# Mutating an antibody Fv against ribosomal protein bL9

The target is bacterial large ribosomal subunit protein bL9.

Target sequence: MKVILLKDVPSLGKKGDIKDVAEGHAVNFLFPENAAVQATESALAKLKEEKLTAVRKENKAAKAARESAKKLDGFELLMKVKVNDKGGLYGSIGEKEIFAELKKAKFDLTGAKIANKEPIKELGKHELTVEFSGGYEAGVIVELES

Starting Fv, numbered sequentially along each chain: VH: QVQLQQSGADLVRPGASVKLSCTASGFTITDDVLHWVKQRPEQGLEWIGRIYPARGSTKYAPKFQDKATLTADTSSNTAYLQLSSLTSEDTAVYYCGRFDSEPSWGQGTTLTVSS VL: DIVMTQSQKLMSTSVGDRVSITCKASQIVRYKLAWYQQKPGQSPKPLIYLGDDRDTGVPDRFTGSGSGTDFTLTINNVQSDDLADYFCLQNKRSPFTFGAGTKLELK

Predicted complex (target, then binder):
């Protein structure tokens, strides 16, 4: 009997594989554990449609991430901050503060994170890498002034 | 109808200074970043610097740091490139332009430095 | 400084051909790569910006591709009007730098 695997099954296959197995193994082991379903024509059509939908969604998300990275890349963000008597920051500037300012500037940061999360602790220009889904990156220059 | 109109050709002596102009129409220079580029046949295109009039900031390539001064007059919608202590190496065509979305370049100004 | 290398100084082609002009950056520039066309006595004309975005009025037979360090300007169905110099610009990191150019001529 042919089955569609719902999860990785050792010695048998990976999630989404179509395998030919003994009926007793399917009925007594795979189906009760939700490890597979019978590969009826209806089940195969549903699996194909689900795979196509997932691929289309992933492609759309990757395209959006690329466009967001291209728009952000090279942006110079000016931030005015308060400093103590020695010229040091009262607090450090991290991802939360930087993304708040970038959102005010109307950038789409969906799924984005800063690659190096070390907080900025001094004035001047700091170059950061913002990572988007799909492996796309943008370089942002954050300039801290008093 | 975005346009960058540059000043006419100029002939100057070594040691002098010159101020080249770039007047924008179809957009306001405070909405954008303006770049200046030098072109010589043997050395190709060289970026001189940029001015961001809205922020009052300039940036220069290191080789032009002591040669070029970028300014802008927002009331006349005009950017300026001043070149000082002219030598024969400053003989070139100079362009002003915008780079990113909606890129555009002026027609160029030919500067000749000759004794 | 980021060095922009156009290894092909001169390319000969025929009307209707497909031509690929390459530009290699010495450091990663990601998307901040533009392509320009220049004819004798004229200012540079923008073709491609941000790596692959076509400027207004540029025919779709001009395409930009690549990211990171390796970039290509492709001209499909070359026309006689495409006879010009082509050069890249990186505007990722100051000082911004240009390739030395590739001259396209017809056979």
């Amino acid at each position: 009997m042919k089955v569609i695997l719902l999860k990785d099954v050792p010695s048998l296959g990976k999630k989404g594989d179509i395998k030919d197995v003994a009926e007793g193994h399917a009925v007594n082991f795979l189906f009760p554990e939700n490890a597979a379903v019978q590969a009826t024509e209806s089940a195969l059509a549903k699996l194909k449609e689900e795979k196509l939908t997932a691929v289309r969604k992933e492609n759309k998300a990757a395209k959006a991430a690329r466009e967001s990275a291209k728009k952000l890349d090279g942006f110079e963000l000016l931030m005015k901050v308060k400093v103590n008597d020695k010229g040091g920051l009262y607090g450090s500037i991290g991802e939360k503060e930087i993304f708040a300012e970038l959102k005010k500037a109307k950038f789409d940061l969906t799924g984005a994170k800063i690659a190096n999360k070390e907080p900025i602790k001094e004035l001047g220009k700091h170059e950061l890498t913002v990572e988007f889904s799909g492996g796309y990156e943008a370089g942002v220059i954050v300039e801290l002034e008093s | 109808q975005v346009q960058l109109q540059q000043s006419g050709a100029d002939l100057v002596r070594p040691g002098a200074s010159v101020k080249l102009s770039c007047t924008a129409s179809g957009f306001t220079i405070t909405d954008d970043v303006l770049h200046w580029v030098k072109q010589r046949p043997e050395q190709g295109l060289e970026w001189i610097g940029r001015i961001y009039p809205a922020r009052g900031s300039t940036k220069y390539a290191p080789k032009f740091q002591d040669k070029a001064t970028l300014t802008a007059d927002t009331s006349s919608n005009t950017a300026y490139l001043q070149l000082s202590s002219l030598t024969s190496e400053d003989t070139a065509v100079y362009y002003c332009g915008r780079f990113d979305s909606e890129p555009s370049w002026g027609q160029g100004t030919t500067l000749t430095v000759s004794s | 400084d980021i060095v922009m290398t156009q290894s092909q100084k001169l390319m000969s082609t025929s009307v209707g051909d497909r031509v690929s002009i390459t530009c290699k950056a010495s450091q990663i520039v990601r998307y901040k790569l533009a392509w320009y066309q220049q004819k004798p006595g004229q200012s540079p004309k923008p073709l491609i910006y941000l790596g692959d975005d076509r400027d207004t009025g540029v025919p779709d037979r001009f395409t930009g591709s690549g990211s990171g360090t390796d970039f290509t300007l492709t001209i499909n169905n070359v026309q006689s009007d495409d006879l010009a110099d082509y050069f890249c610009l990186q505007n990722k990191r100051s000082p911004f730098t240009f390739g030395a150019g590739t001259k396209l001529e017809l056979k």

All structures and outcomes here are computed, not measured.

## Light tyrosine 31 to phenylalanine

Does this mutation raise predicted binding?

Result: It doesn't; it lowers it. In CDR-L1, light Tyr31 rests against target Ala69, Lys70 and Asp73 and hydrogen-bonds to the Glu137 backbone. Phenylalanine cannot be placed reliably; keeping the bulky ring without its hydroxyl may be costly.

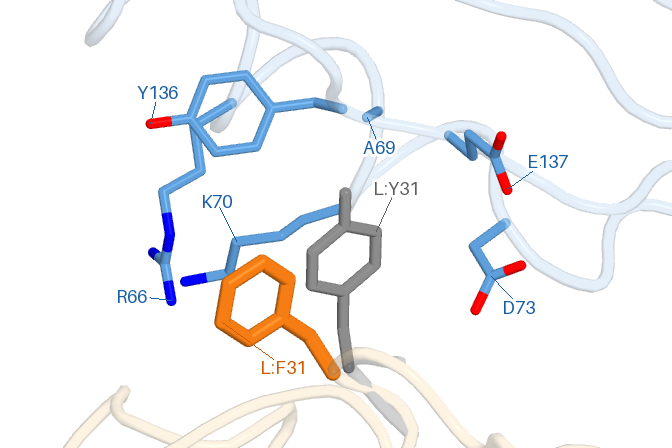
Light tyrosine 31 (gray) to phenylalanine (orange), overlaid on the earlier pose near target Lys70, Asp73 and Glu137 (blue). Throughout, dashed lines are the polar contacts of just the one model drawn; the description keeps to bonds found in a majority of the models.

## Light lysine 92 to arginine

Could you say whether this change is favourable for binding?

Result: Yes, it is predicted to be favourable, and this variant becomes the running best. Both CDR-L3 residues touch target Asp73 and form a salt bridge with it. Arginine's broader charged group may meet the carboxylate better.

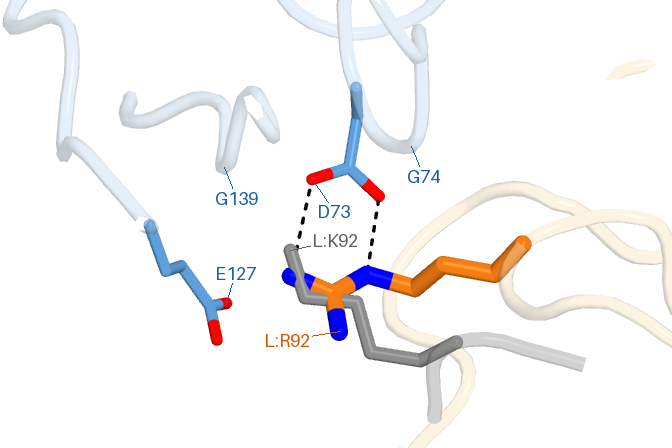
Light lysine 92 to arginine, near target Asp73 and Glu127.

## Light serine 94 to threonine

Could threonine give the binder a tighter hold?

Result: No, the modelled hold stays similar, so serine remains. In CDR-L3, light Ser94 grazes target Glu76, while threonine makes no lasting contact. Light Arg92 gains a salt bridge to target Glu127 as light Lys32 releases target Asp73, perhaps an even trade.

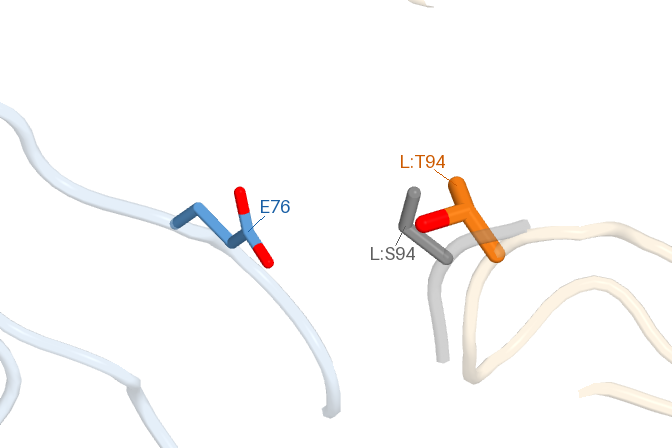
Light serine 94 to threonine, near target Glu76.

## Heavy aspartate 100 to alanine, light aspartate 53 to tyrosine

Relative to the running best, would this pair be expected to raise or lower binding?

Result: Lower it, most likely by a lot. Heavy Asp100 (CDR-H3) only brushes target Lys71, while light Asp53 (CDR-L2) forms a salt bridge with target Lys70 despite nearby Glu67. The variant's placement is uncertain. Losing that bridge may matter, but neither mutation is isolated.

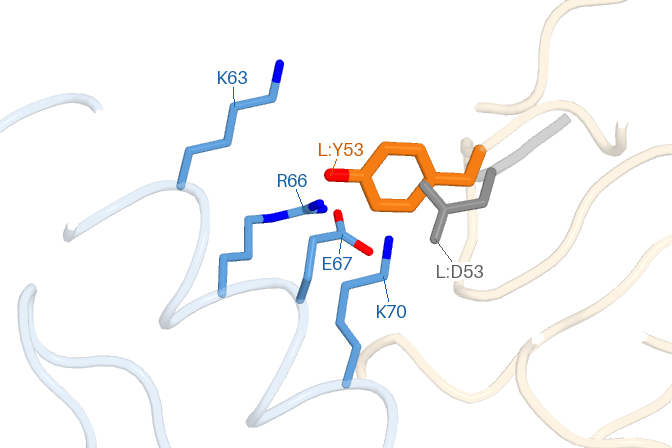
Light aspartate 53 to tyrosine, overlaid on the earlier pose near target Glu67 and Lys70.

## Light lysine 32 to arginine, light aspartate 52 to glutamine

Do these mutations raise predicted binding?

Result: They don't; they lower it sharply. Light Lys32 (CDR-L1) hydrogen-bonds to the backbone of target Lys70, Lys71 and Asp73, and light Asp52 (CDR-L2) forms salt bridges with target Arg66 and Lys70. No dependable structure emerges. Arginine may fit that backbone poorly, or neutral glutamine may give up needed attraction.

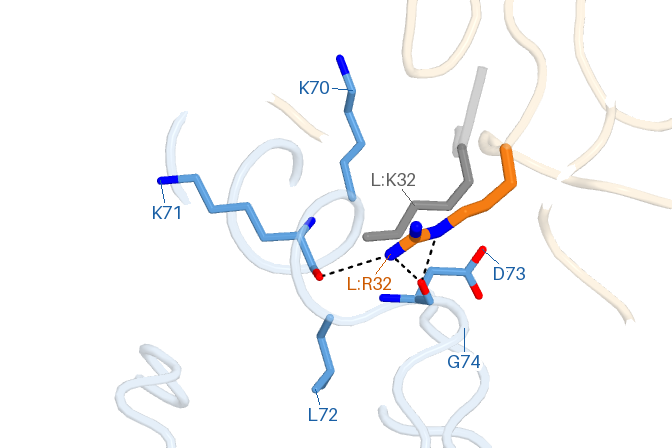
Light lysine 32 to arginine, near target Lys70, Lys71 and Asp73.

## Light leucine 50 to serine

Is serine a favourable change for binding?

Result: No, it is predicted to be unfavourable. Light Leu50 (CDR-L2) lies against target Lys70 and Lys71, and its backbone hydrogen-bonds to that Lys70. The new contacts are uncertain, but small, polar serine probably cannot cover the lysines' hydrocarbon stems.

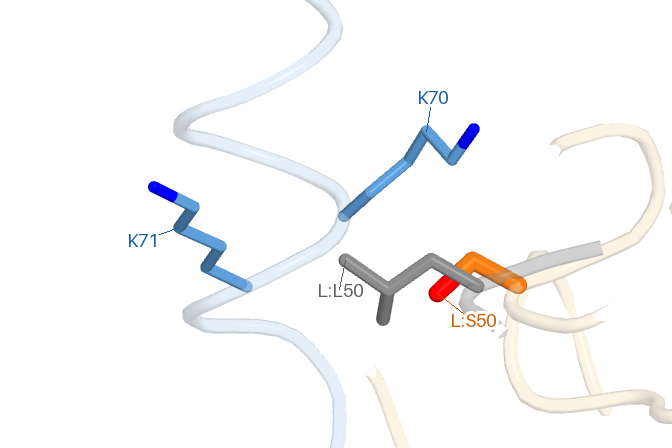
Light leucine 50 to serine, near target Lys70 and Lys71.

## Heavy aspartate 100 to arginine, light leucine 50 to glutamate

Could this pair tighten the binder's hold?

Result: No, the computed hold is looser. Heavy Asp100 skims target Lys71 and light Leu50 covers target Lys70 and Lys71; neither replacement can be located with confidence. Arginine may repel the lysines, and glutamate may sacrifice nonpolar packing.

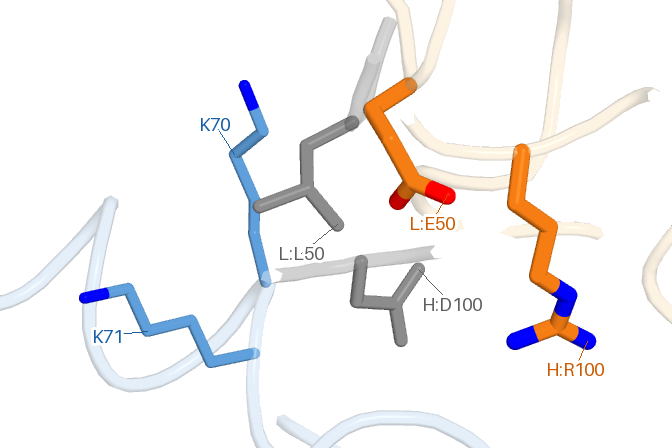
Light leucine 50 to glutamate and heavy aspartate 100 to arginine, near target Lys70 and Lys71.

## Heavy arginine 55 to leucine

Would leucine be expected to raise or lower binding?

Result: Raise it, most likely, and it joins the running best. Heavy Arg55 (CDR-H2) forms a salt bridge with target Glu101 and hydrogen-bonds to the Leu78 backbone. Leucine instead nestles against target Phe75, Lys104 and Ala105, suggesting that burying this largely nonpolar patch outweighs those polar links.

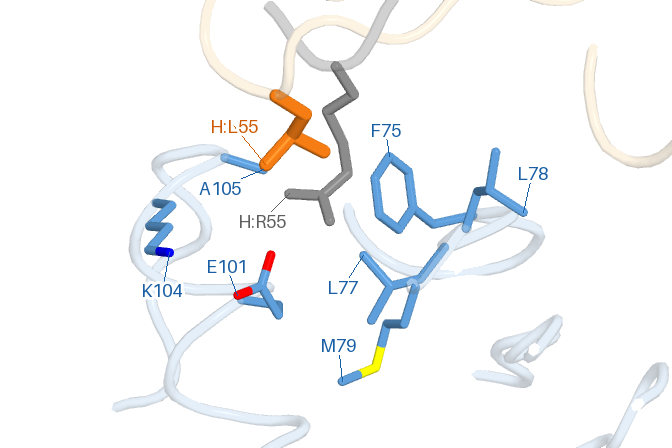
Heavy arginine 55 to leucine, near target Phe75, Glu101, Lys104 and Ala105.

## Heavy alanine 54 to valine, heavy serine 101 to aspartate

Does this pair raise predicted binding?

Result: It doesn't; binding is flat, and neither mutation is kept. Heavy Ala54 (CDR-H2) brushes target Lys104, and valine merely brushes Lys104 and Ala105. At heavy position 101 (CDR-H3), aspartate turns a faint contact with target Lys71 into a salt bridge, which may only repay the cost of shedding water.

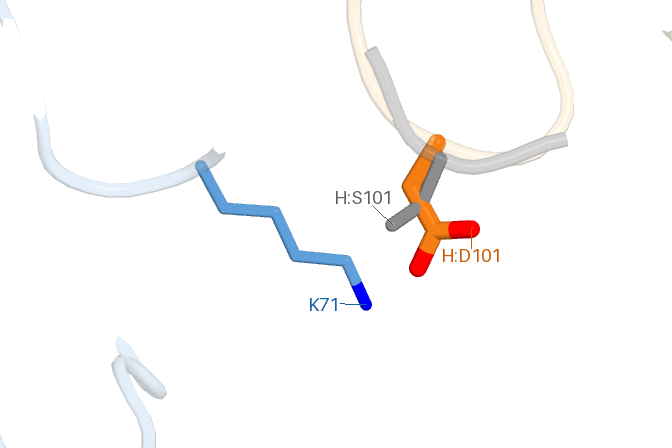
Heavy serine 101 to aspartate, near target Lys71.

## Heavy phenylalanine 99 to leucine

Could you say whether this mutation favours binding?

Result: No, the prediction is unfavourable. Neither residue at this CDR-H3 position touches the target consistently, so the contacts do not explain the loss.

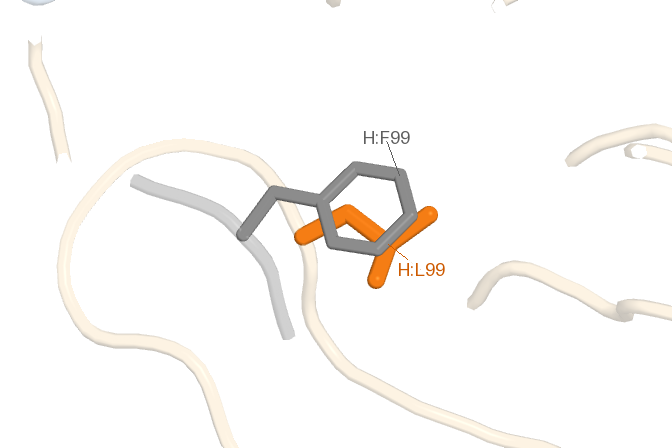
Heavy phenylalanine 99 to leucine, with no target residue close enough to draw.

## Light leucine 50 to glutamate

Could glutamate alone give a tighter hold?

Result: No, the predicted hold is much looser. Light Leu50 sits against target Lys70 and Lys71, whereas glutamate finds no reliable placement despite its complementary charge. As with serine, losing leucine's nonpolar fit is a plausible cause.

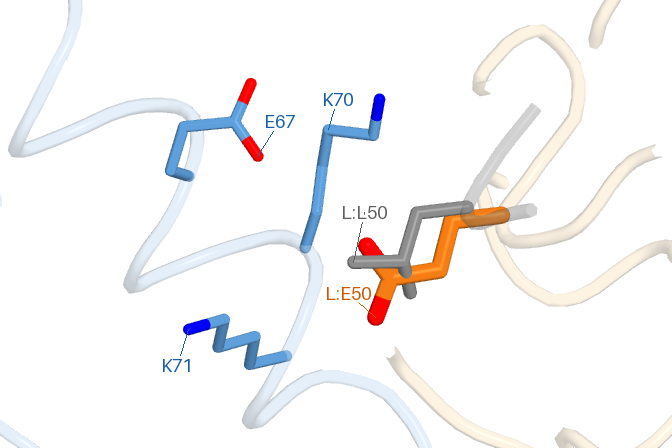
Light leucine 50 to glutamate, near target Glu67, Lys70 and Lys71.

## Heavy alanine 54 to valine, light tyrosine 31 to alanine

Should we expect these mutations to raise or lower binding?

Result: Raise it, most likely, and both carry forward. Heavy Val54 presses against target Lys104, which alanine scarcely reaches. Light Ala31 keeps contact with target Lys70 but gives up Asp73 and the Glu137 backbone hydrogen bond. That bond thus seems dispensable once the ring is gone, though neither mutation earns sole credit.

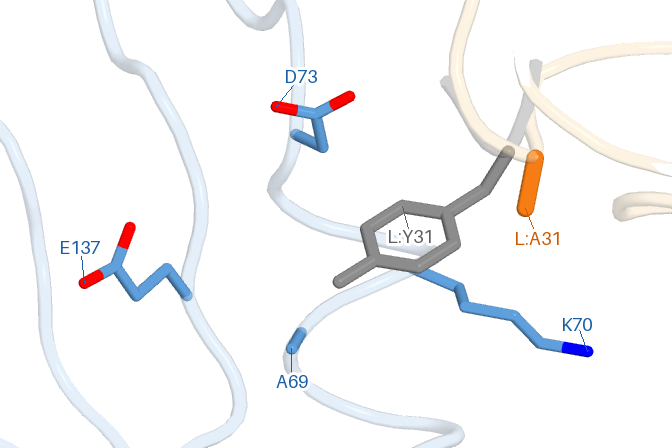
Light tyrosine 31 to alanine, near target Lys70, Asp73 and Glu137.

## Light lysine 32 to arginine, light leucine 50 to tyrosine

Does this combination raise predicted binding?

Result: It doesn't; it lowers it greatly. Light Lys32 and Leu50 both engage target Lys70 and Lys71, through hydrogen bonds and packing. The variant has no trustworthy structure, but either larger side chain might crowd this stretch of helix.

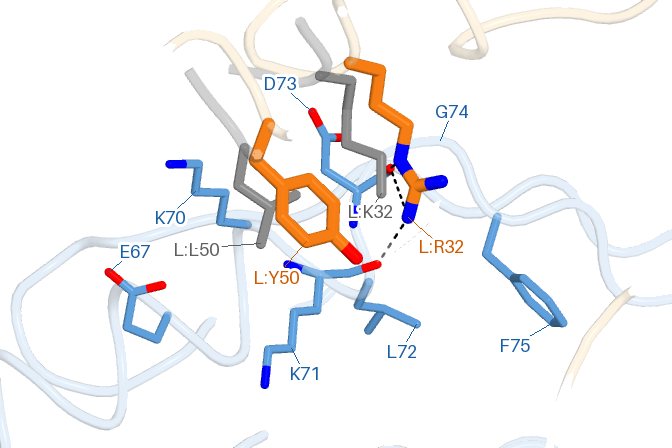
Light lysine 32 to arginine and light leucine 50 to tyrosine, near target Lys70, Lys71 and Asp73.

## Heavy valine 33 to glutamine, heavy serine 101 to asparagine

Is this pair favourable for binding?

Result: Yes, it is computed to be favourable, and both enter the running best. Heavy Gln33 (CDR-H1) reaches target Phe75, whereas valine has no stable contact. Heavy Asn101 hydrogen-bonds to target Lys71, which serine only grazes. Extra reach at either position could explain the gain.

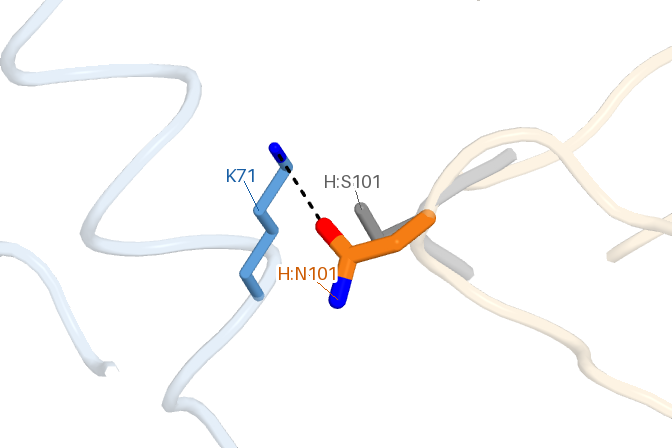
Heavy serine 101 to asparagine, near target Lys71.

## Heavy leucine 55 to glutamine

Could glutamine here tighten the hold?

Result: No, the predicted hold stays similar, and leucine remains. Its packing against target Phe75, Lys104 and Ala105 gives way to glancing contacts from Phe75 through Leu78. The contacts do not explain why this costs so little, but a nonpolar side chain appears not to be essential.

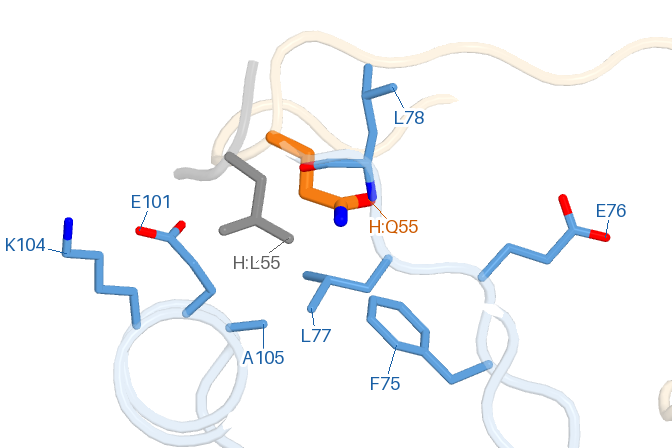
Heavy leucine 55 to glutamine, near target Phe75, Leu78 and Lys104.

## Light aspartate 52 to arginine, light arginine 92 to valine

Against the running best, would this variant be expected to raise or lower binding?

Result: Lower it, most likely steeply. It removes the salt bridges from light Asp52 to target Arg66 and Lys70, and from light Arg92 to target Asp73. Its own contacts are unresolved, though light Arg52 could also repel the target's basic residues.

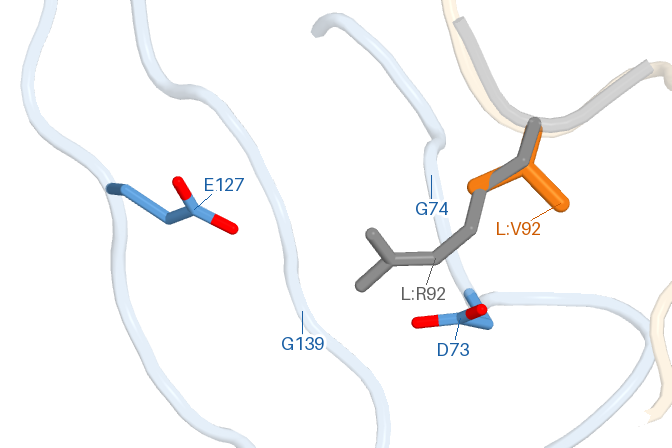
Light arginine 92 to valine, overlaid on the earlier pose near target Asp73 and Glu127.

## Light serine 94 to glycine

Does glycine raise predicted binding?

Result: It doesn't; binding is flat, so serine stays. Light Ser94 now hydrogen-bonds to target Glu76. Glycine loses that bond, while heavy Lys59 gains packing against the same glutamate, possibly compensating.

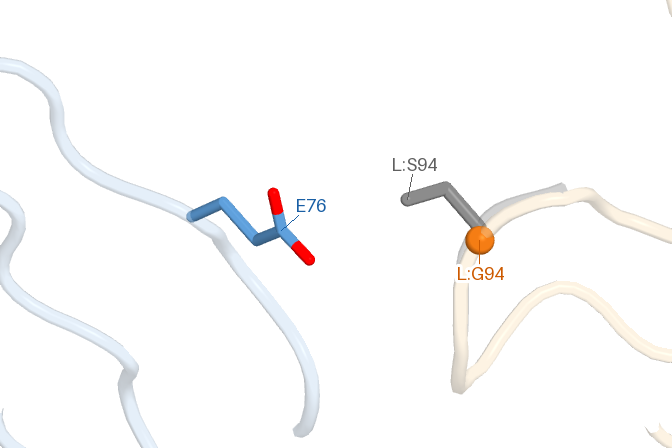
Light serine 94 to glycine, near target Glu76.

## The overall best design

The best design is: VH: QVQLQQSGADLVRPGASVKLSCTASGFTITDDQLHWVKQRPEQGLEWIGRIYPVLGSTKYAPKFQDKATLTADTSSNTAYLQLSSLTSEDTAVYYCGRFDNEPSWGQGTTLTVSS VL: DIVMTQSQKLMSTSVGDRVSITCKASQIVRAKLAWYQQKPGQSPKPLIYLGDDRDTGVPDRFTGSGSGTDFTLTINNVQSDDLADYFCLQNRRSPFTFGAGTKLELK

It carries heavy Gln33, Val54, Leu55 and Asn101 with light Ala31 and Arg92. It is predicted to bind far better than the start, with a confidently modelled interface.

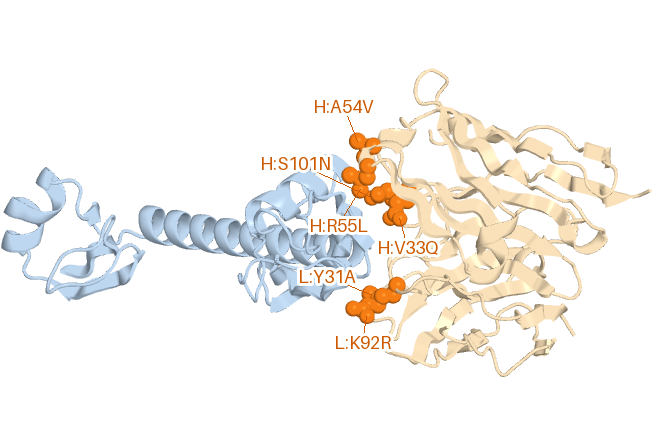
The final complex, with the target pale blue, the binder pale orange and mutated side chains as orange spheres.

## What this target wants

On the light chain, the predictions favour Leu50 against target Lys70 and Lys71, Lys32 donating hydrogen bonds to the neighbouring target backbone, acidic Asp52 and Asp53 facing target Lys70, and basic Arg92 at target Asp73.

On the heavy chain, they favour uncharged leucine or glutamine at position 55, and the amide pair Gln33 and Asn101, reaching target Phe75 and Lys71. Nonpolar heavy Val54 is favoured together with small light Ala31. Light position 94 tolerates threonine or glycine.

The predictions argue against phenylalanine at light 31, leucine at heavy 99, polar replacements for light Leu50, and combinations that enlarge light Lys32 or remove the light chain's salt bridges to target Arg66 and Lys70.